Minibinder variants against pyruvate synthase subunit PorC

The target was PorC, a subunit of bacterial pyruvate synthase. Its binding site centred on an exposed β-strand, flanked by a largely hydrophobic helix face and by a loop with both acidic and nonpolar residues.

Target sequence: MLQKTIMSGIGGQGILFSGLAFAWAAMLEGHHVTYLPSYGAEMRGGITSCTIAISDEEIASPVASSPDYLVIMDNLSLQRLQNQTVSGGQVFINTSIVTTRPVRGDIEVVDVPVNELAIRTVGERYANMVMLGAFVSRTRLIKISTLIDNMEEILGKGKSRFKDKNIDALRTGYDFFSRET

Starting binder, 92 residues: GRRLEIEIELVDIGKNRVKFTIRVFEEDGGVKRESELIFLRPLTKEQRERIEEIKRKLNESAEELLKNNPEFSRLEFLVAMKRRFQELLRER

A model of the two together, with the target as the first chain:
Amino acid sequence: MLQKTIMSGIGGQGILFSGLAFAWAAMLEGHHVTYLPSYGAEMRGGITSCTIAISDEEIASPVASSPDYLVIMDNLSLQRLQNQTVSGGQVFINTSIVTTRPVRGDIEVVDVPVNELAIRTVGERYANMVMLGAFVSRTRLIKISTLIDNMEEILGKGKSRFKDKNIDALRTGYDFFSRET
Amino acid sequence: GRRLEIEIELVDIGKNRVKFTIRVFEEDGGVKRESELIFLRPLTKEQRERIEEIKRKLNESAEELLKNNPEFSRLEFLVAMKRRFQELLRER
Repeated sequence: MLQKTIMSGIGGQGILFSGLAFAWAAMLEGHHVTYLPSYGAEMRGGITSCTIAISDEEIASPVASSPDYLVIMDNLSLQRLQNQTVSGGQVFINTSIVTTRPVRGDIEVVDVPVNELAIRTVGERYANMVMLGAFVSRTRLIKISTLIDNMEEILGKGKSRFKDKNIDALRTGYDFFSRET
Repeated sequence: GRRLEIEIELVDIGKNRVKFTIRVFEEDGGVKRESELIFLRPLTKEQRERIEEIKRKLNESAEELLKNNPEFSRLEFLVAMKRRFQELLRER
């Protein structure tokens, strides 16, 4: 089954890495995965985003259809992207930073106080991975263990010193809904 | 005018898996733009053994695409190259 996610934020929020981590984990679980980052000269004061498509079959177009999921880290991303999600889709909102609300009534909004959670545990710089943990917990598109058990590979050579904090961030976000019910 | 370049990276990332990265660079009116697509998938052992042949054929295909399709957008080039990679994996 084809599932599409757009993750979006401003520069410095690490959205391209958390998107790549999600894509990599989905591939490790045996899915066909396309990862399309959006960056370059066009990012003057704008958003950074990536599109992740996951399927059991070959993926014909990485951007042809509306996403099932949005992950929104900042106000501008919400402003520009909220109408792209399918009706009945899920929109994850970083309530630590996003101060506006979607104007649509046909989506499920999932609020996560990502920076507040990150500050209390791993540090604010890992907020992107806290959001990823929450996203995985709610959507179950991949297993959180795939991210955790393979974090060193996902980070790449020479970056293993960041492994433990990224894992802790994922757990923090993953556990958010268990403690808030 | 408009100048285009396609860069292909095909990396065996272990455990019979590949990372296929396509980058398209465009310069138009002094403005430089870049688009990128990453395609991740498992390979059979037979496909992995063919990876250098596939890389060579992909580079040839990239040259042909640029020559024959000067009007393509960066996204059209990315999609065409991904499709070509999938075709090459299905061969023998």

On the target, the strand ran from H32 to P37, the helix presented A23, W24, M27 and L28, and the loop included E58, I59, P62 and V63. The starting binder paired its third strand with the target strand, reached the helix from its sheet and laid its second helix against the loop.

All structures and outcomes here were predicted by computation, and none was measured in an experiment. Each design was built from, and compared with, the best one so far, called the template.

Design 1. The change was E36->Y, in the binder's third strand, where the glutamate had rested against target P37. In silico, the variant's affinity declined relative to the template. It could not be placed reliably on the target, so no new contacts could be read. A bulky ring may have fitted poorly at this end of the paired strands.

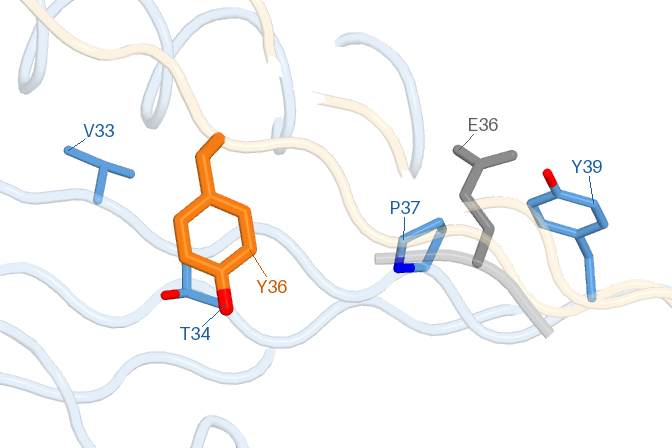
E36->Y laid onto the template's pose, with the old side chain gray, the new one orange and target V33, T34, P37 and Y39 blue. Only one of the repeated predictions is pictured each time, with dashes for its possible hydrogen bonds; the description keeps to bonds found in a majority of the models.

Design 2. K19->Y replaced a lysine in the binder's second strand that had only grazed target W24. The change tended to worsen predicted binding, and no dependable binding geometry emerged. Tyrosine can stack against tryptophan, but being nearby does not ensure a suitable angle. The lysine's faint contact did not explain the loss.

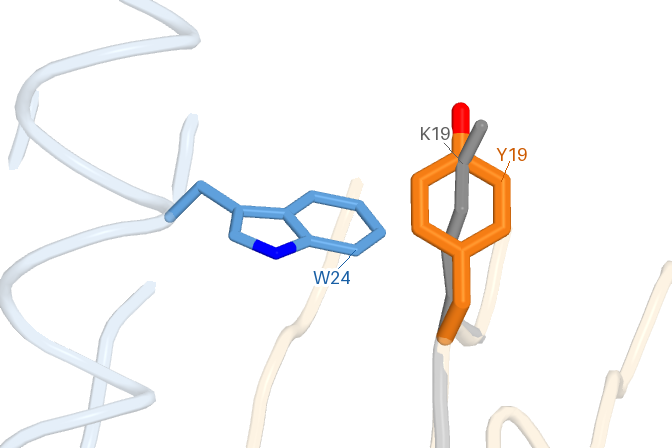
K19->Y beside target W24.

Design 3. L40->T altered a third-strand residue of the binder whose side chain had lain against target A23, W24 and M27, and whose backbone had hydrogen-bonded to that of target V33. Grafting it onto the template loosened the modelled grip on the target. The variant's placement was uncertain. Threonine is shorter than leucine and carries a hydroxyl, so it probably covered this hydrophobic patch less well.

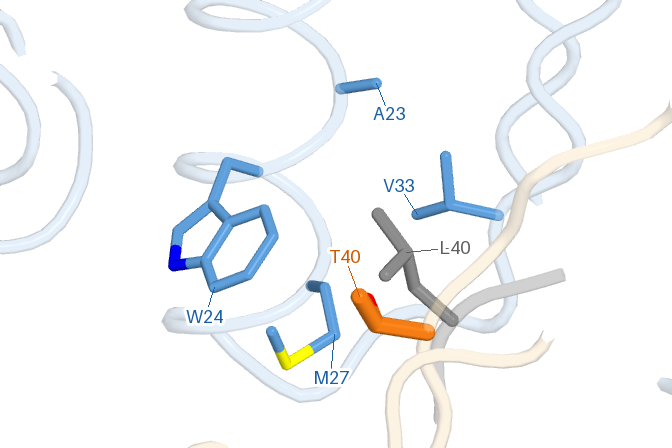
L40->T laid onto the template's pose, with target A23, W24, M27 and V33.

Design 4. R33->N replaced an arginine in the binder's third strand that had formed a salt bridge with target E42. Predicted affinity came back essentially flat, and the template was kept. The asparagine only brushed target G40 and A41, and binder R74 also lost its salt bridge to E42. These charge pairs apparently contributed little, as is common for salt bridges exposed to water.

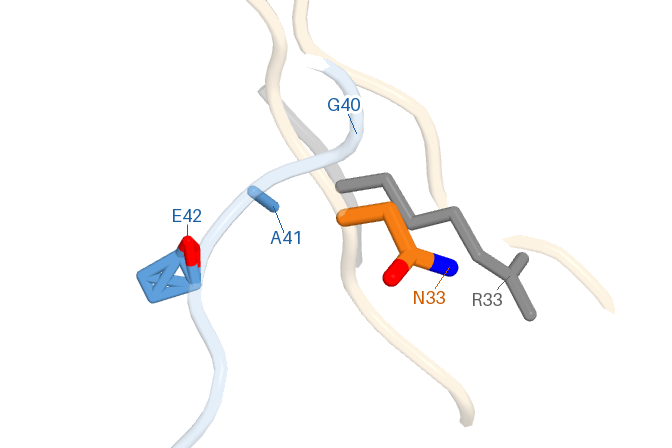
R33->N near target G40, A41 and E42.

Design 5. L40->V shortened the binder leucine that had covered target A23, W24 and M27. Computed against the template, the outcome was negative for binding, and the complex had no trustworthy arrangement. Valine is nonpolar and favors strands, so those properties alone seemed insufficient. It may have lacked the reach to meet the target helix.

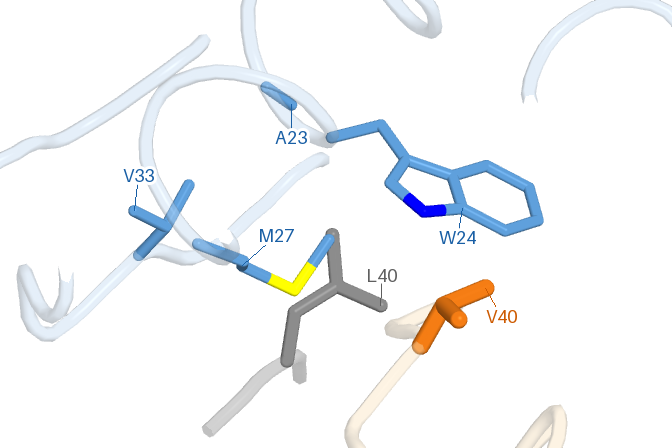
L40->V with target A23, W24, M27 and V33.

Design 6. I38->V trimmed a third-strand isoleucine of the binder that had leaned on target Y35 and shared a backbone hydrogen bond with it. With this change, binding was expected to be poorer. The binder's position on the target was left in doubt. Valine can make the same backbone bond, which suggested that isoleucine's extra carbon mattered for packing against the tyrosine.

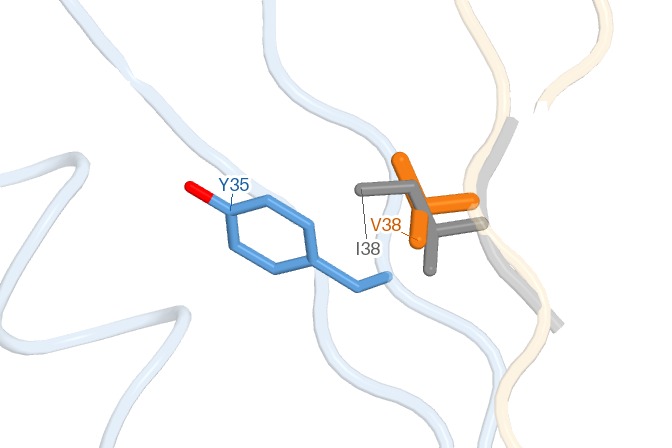
I38->V beside target Y35.

Design 7. K19->Y + E36->N + I38->V changed binder residues that had, respectively, grazed target W24, rested on P37 and paired with Y35. In silico, the variant's affinity fell below the template's, and no reliable contacts could be assigned. K19->Y and I38->V had each been unfavorable alone and could have accounted for the decline. The effect of the asparagine could not be separated.

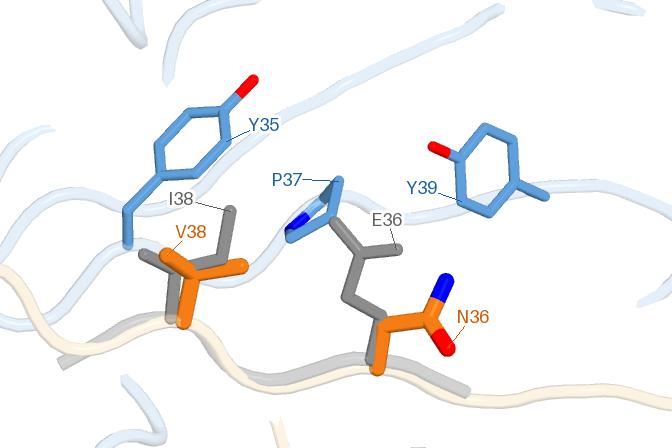
I38->V + E36->N with target Y35, P37 and Y39.

Design 8. L40->I put an isomer in place of the binder leucine that had contacted target A23, W24 and M27. The swap tended to weaken predicted binding and gave no convincing bound arrangement. Size and hydrophobicity were nearly unchanged, which pointed to shape. Isoleucine, like valine and threonine, branches at the β-carbon next to the backbone, whereas leucine branches one carbon farther out.

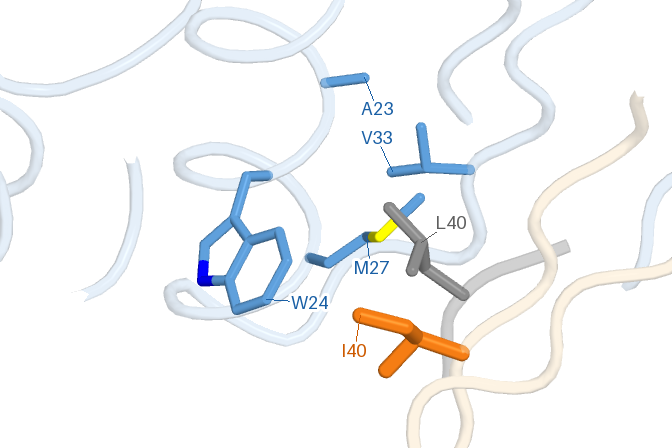
L40->I with target A23, W24, M27 and V33.

Design 9. R41->M replaced a third-strand arginine of the binder that had made a salt bridge with target E58. Grafting it onto the template greatly improved the modelled grip, and this design became the template. The methionine settled against target H32. Binder F39 also gained contact with H32, binder P42 with target G30, and binder K82 with target T34. Binder L37 left target P62, and the polar links from binder R74 and Q86 to target E42 and E58, respectively, were lost. Closer packing around the start of the target strand probably outweighed those losses.

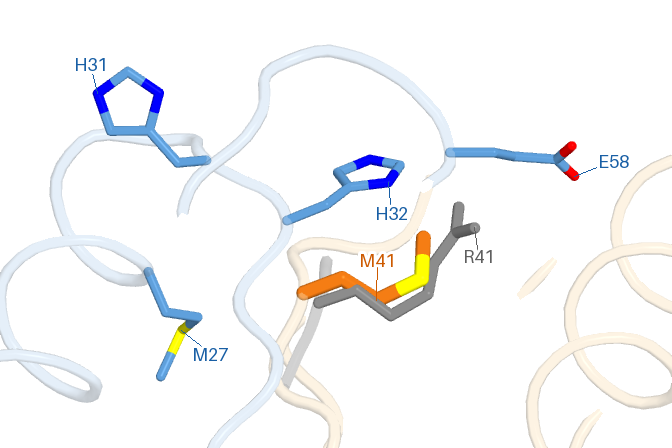
R41->M with target M27, H31, H32 and E58.

Design 10. The changes were R17->W + E36->R + L40->K. Binder R17, in the second strand, had lain across target M27 and L28 and formed a salt bridge with E153. Binder E36 had touched target P37, and binder L40 had covered the helix patch. Predicted affinity came back sharply down, with no credible placement. Putting a charged lysine into the hydrophobic patch was a plausible cause, although none of these changes was tried alone.

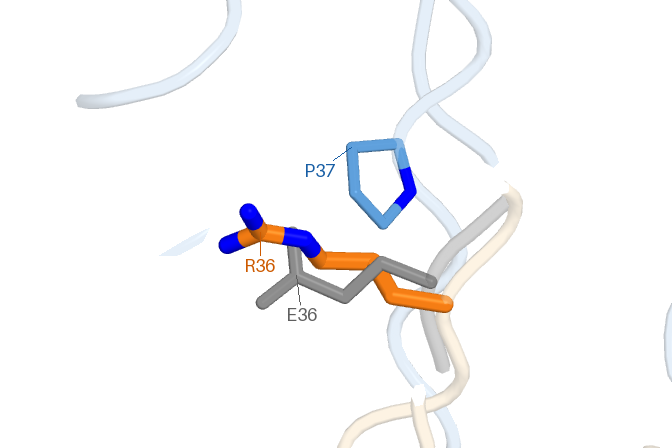
E36->R laid onto the template's pose, beside target P37.

Design 11. L40->P + L78->M + R90->H combined a change at the binder leucine facing the target helix with two in the binder's second helix. There, L78 had skimmed target L36, and R90 had formed a salt bridge with target E58. Computed against the template, the outcome was strongly negative for binding, and the bound structure was unresolved. Proline lacks an amide hydrogen and distorts strands, so it may have disrupted pairing with target V33. The other changes may also have contributed.

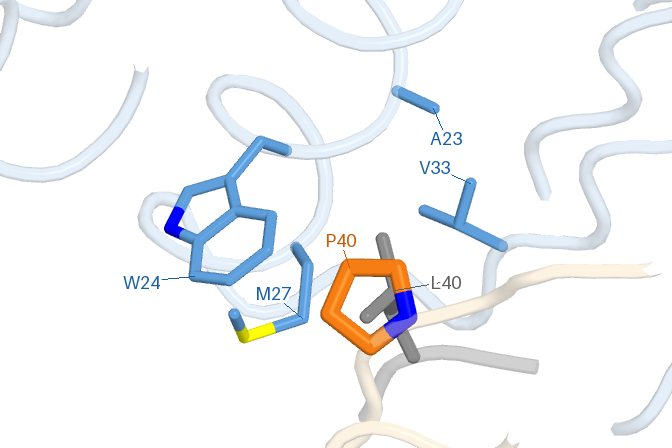
L40->P with target A23, W24, M27 and V33.

Design 12. P42->F replaced a proline in the binder's third strand that had sat against target G30. With this change, binding was expected to be weaker. The phenylalanine kept the G30 contact and reached target M27, but binder F39 came away from target H32 and V33, and binder K82 from target T34. Accommodating the large ring seemed to cost more along the strand than it gained on the helix.

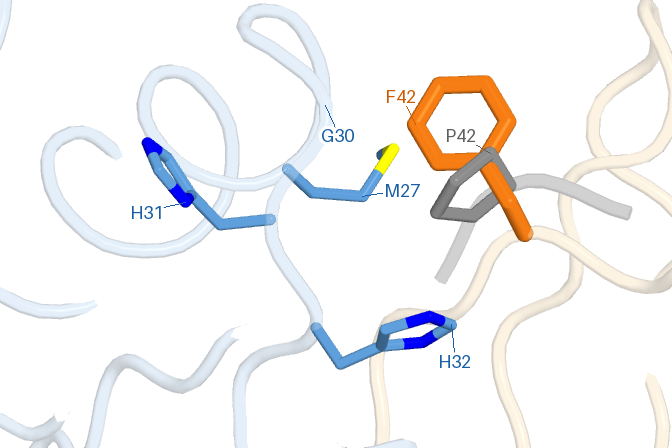
P42->F with target M27, G30, H31 and H32.

Design 13. The changes were I38->V + Q86->K + R90->K. Binder I38 had paired with target Y35, while in the binder's second helix Q86 had rested on target E58 and R90 had formed a salt bridge with it. In silico, affinity dropped far below the template's. V38 kept both the backbone bond and the packing with Y35, but K86 scarcely reached E58 and K90 made no lasting target contact. Binder K82 also lost target T34. Positive charge alone apparently did not hold E58, although the valine, unfavorable by itself earlier, may have shared in the decline.

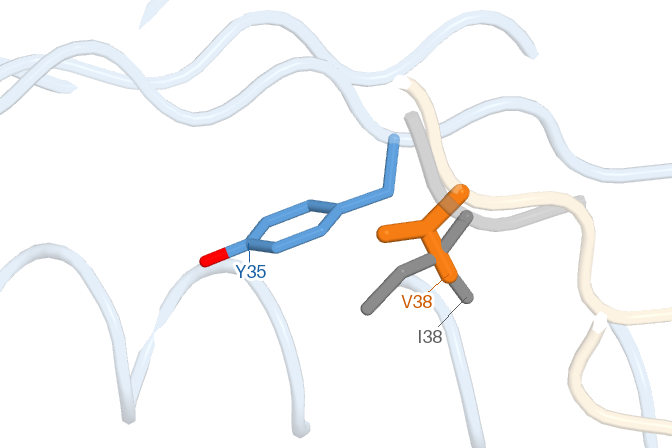
I38->V next to target Y35.

Design 14. K82->L replaced a lysine in the binder's second helix that had touched target T34 and hydrogen-bonded to the backbone of target I59. The change tended to improve predicted binding and was carried into the template alongside M41. The leucine nestled against target T34 and P62, and binder L37 and V79 also gained contact with P62. Binder Q86 took over the bond to the I59 backbone, while binder E36 lost target P37. The likely benefit was a hydrophobic cluster around P62 that still left the loop's backbone with a polar partner.

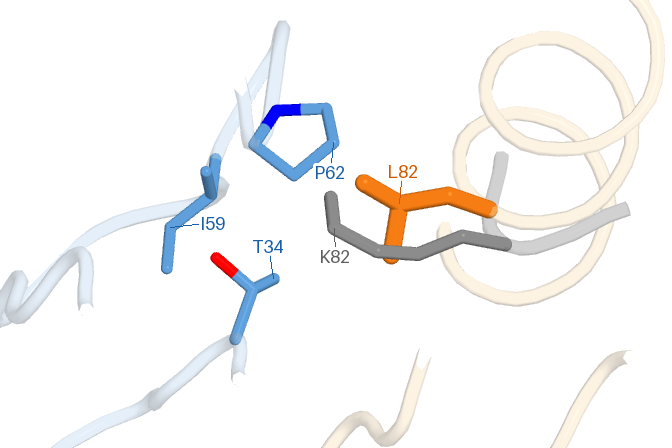
K82->L with target T34, I59 and P62.

Design 15. L40->R placed an arginine where the binder leucine had met target A23, W24 and M27. Grafting it onto the template severely loosened the modelled grip, and no reliable complex was obtained. The charged group would probably have had to shed water against a nonpolar surface, with little to compensate.

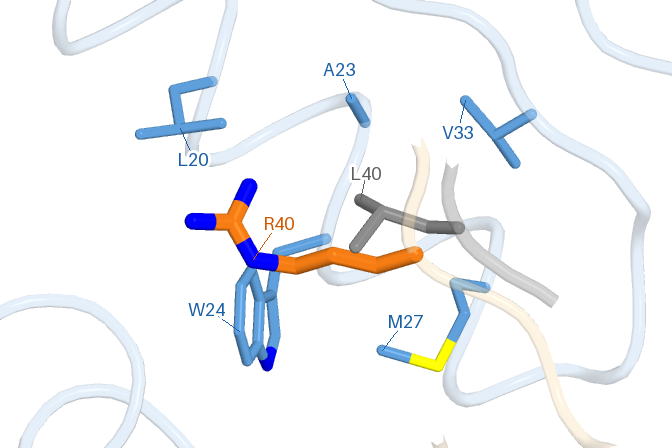
L40->R laid onto the template's pose, with target L20, A23, W24, M27 and V33.

Design 16. The changes were D12->P + F39->V + M41->R. Binder D12, in the first strand, had made no persistent target contact. Binder F39 had covered target H32, V33 and T34, and binder M41 had rested on H32. Predicted affinity came back higher, and all three changes entered the template. P12 stayed clear of the target, and V39 only brushed V33 and T34. The restored R41 both lay against H32 and formed a salt bridge with target E58. Elsewhere, binder I13 reached target M27, binder R17 hydrogen-bonded to the M27 backbone, and binder P42 moved from target G30 to H32. Binder L82 and R90 lost their packing on target T34 and E58, respectively. Methionine had been much preferred in design 9, so the value of arginine may have depended on its neighbors, or the other changes may have offset a cost. No single change could be credited.

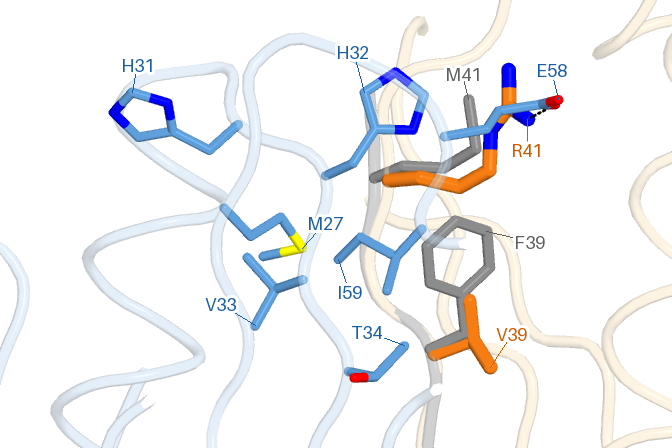
M41->R + F39->V with target M27, H31, H32, V33, T34, E58 and I59.

Design 17. L40->I was made in the updated template, where the binder leucine had contacted target A23, W24, M27 and V33. Computed against that template, the outcome was negative for binding. Isoleucine kept the backbone bond to V33 and still touched W24 and M27, but no longer packed against A23 or V33. Binder I13 and R17 also lost their packing on target M27 and L28, respectively. This supported the inference that a β-branched side chain could not fill the patch as leucine did.

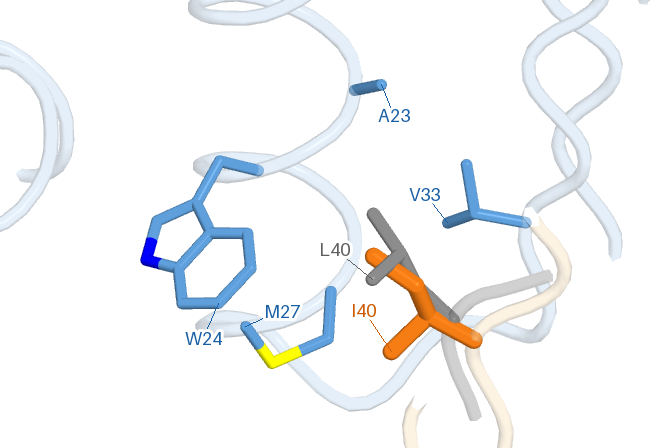
L40->I among target A23, W24, M27 and V33.

Design 16 was the best overall and was predicted to bind far better than the start, with a confidently modelled interface. It differed from the start by D12->P + F39->V + K82->L, position 41 having returned to arginine.

Final sequence: GRRLEIEIELVPIGKNRVKFTIRVFEEDGGVKRESELIVLRPLTKEQRERIEEIKRKLNESAEELLKNNPEFSRLEFLVAMLRRFQELLRER

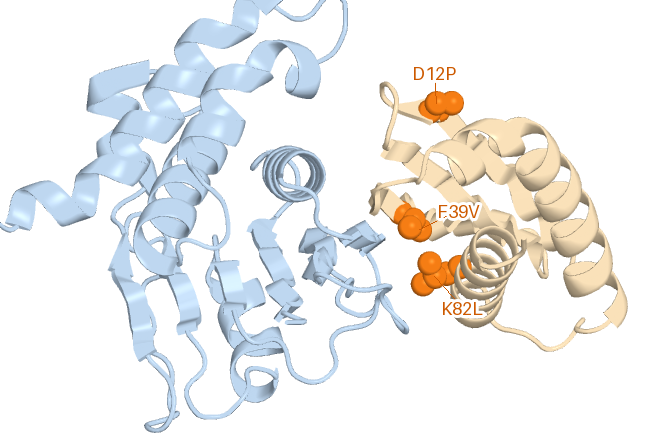
The whole final complex, with the target pale blue, the binder pale orange and the side chains that differ from the start as orange spheres.

Overall, the predictions favored a binder strand paired with target V33 and Y35 through binder positions 40 and 38. Position 40 called for leucine against target A23, W24, M27 and V33, and position 38 did better with isoleucine than valine. Binder I13, R17 and K19 extended the cover over the target helix. At binder position 41, a long side chain lying on target H32 suited the site, whether methionine or, in the final setting, an arginine that also reached target E58. Toward the target loop, the predictions favored leucine over lysine at binder position 82, with nonpolar binder L37, V79 and L75 around target P62 and V63. The best design also kept binder Q86 and R90 at target I59 and E58, whereas salt bridges to target E42 appeared dispensable. The changes to avoid were short, β-branched or charged residues at binder position 40, probably proline there too, and the aromatic replacements tried at binder positions 19, 36 and 42.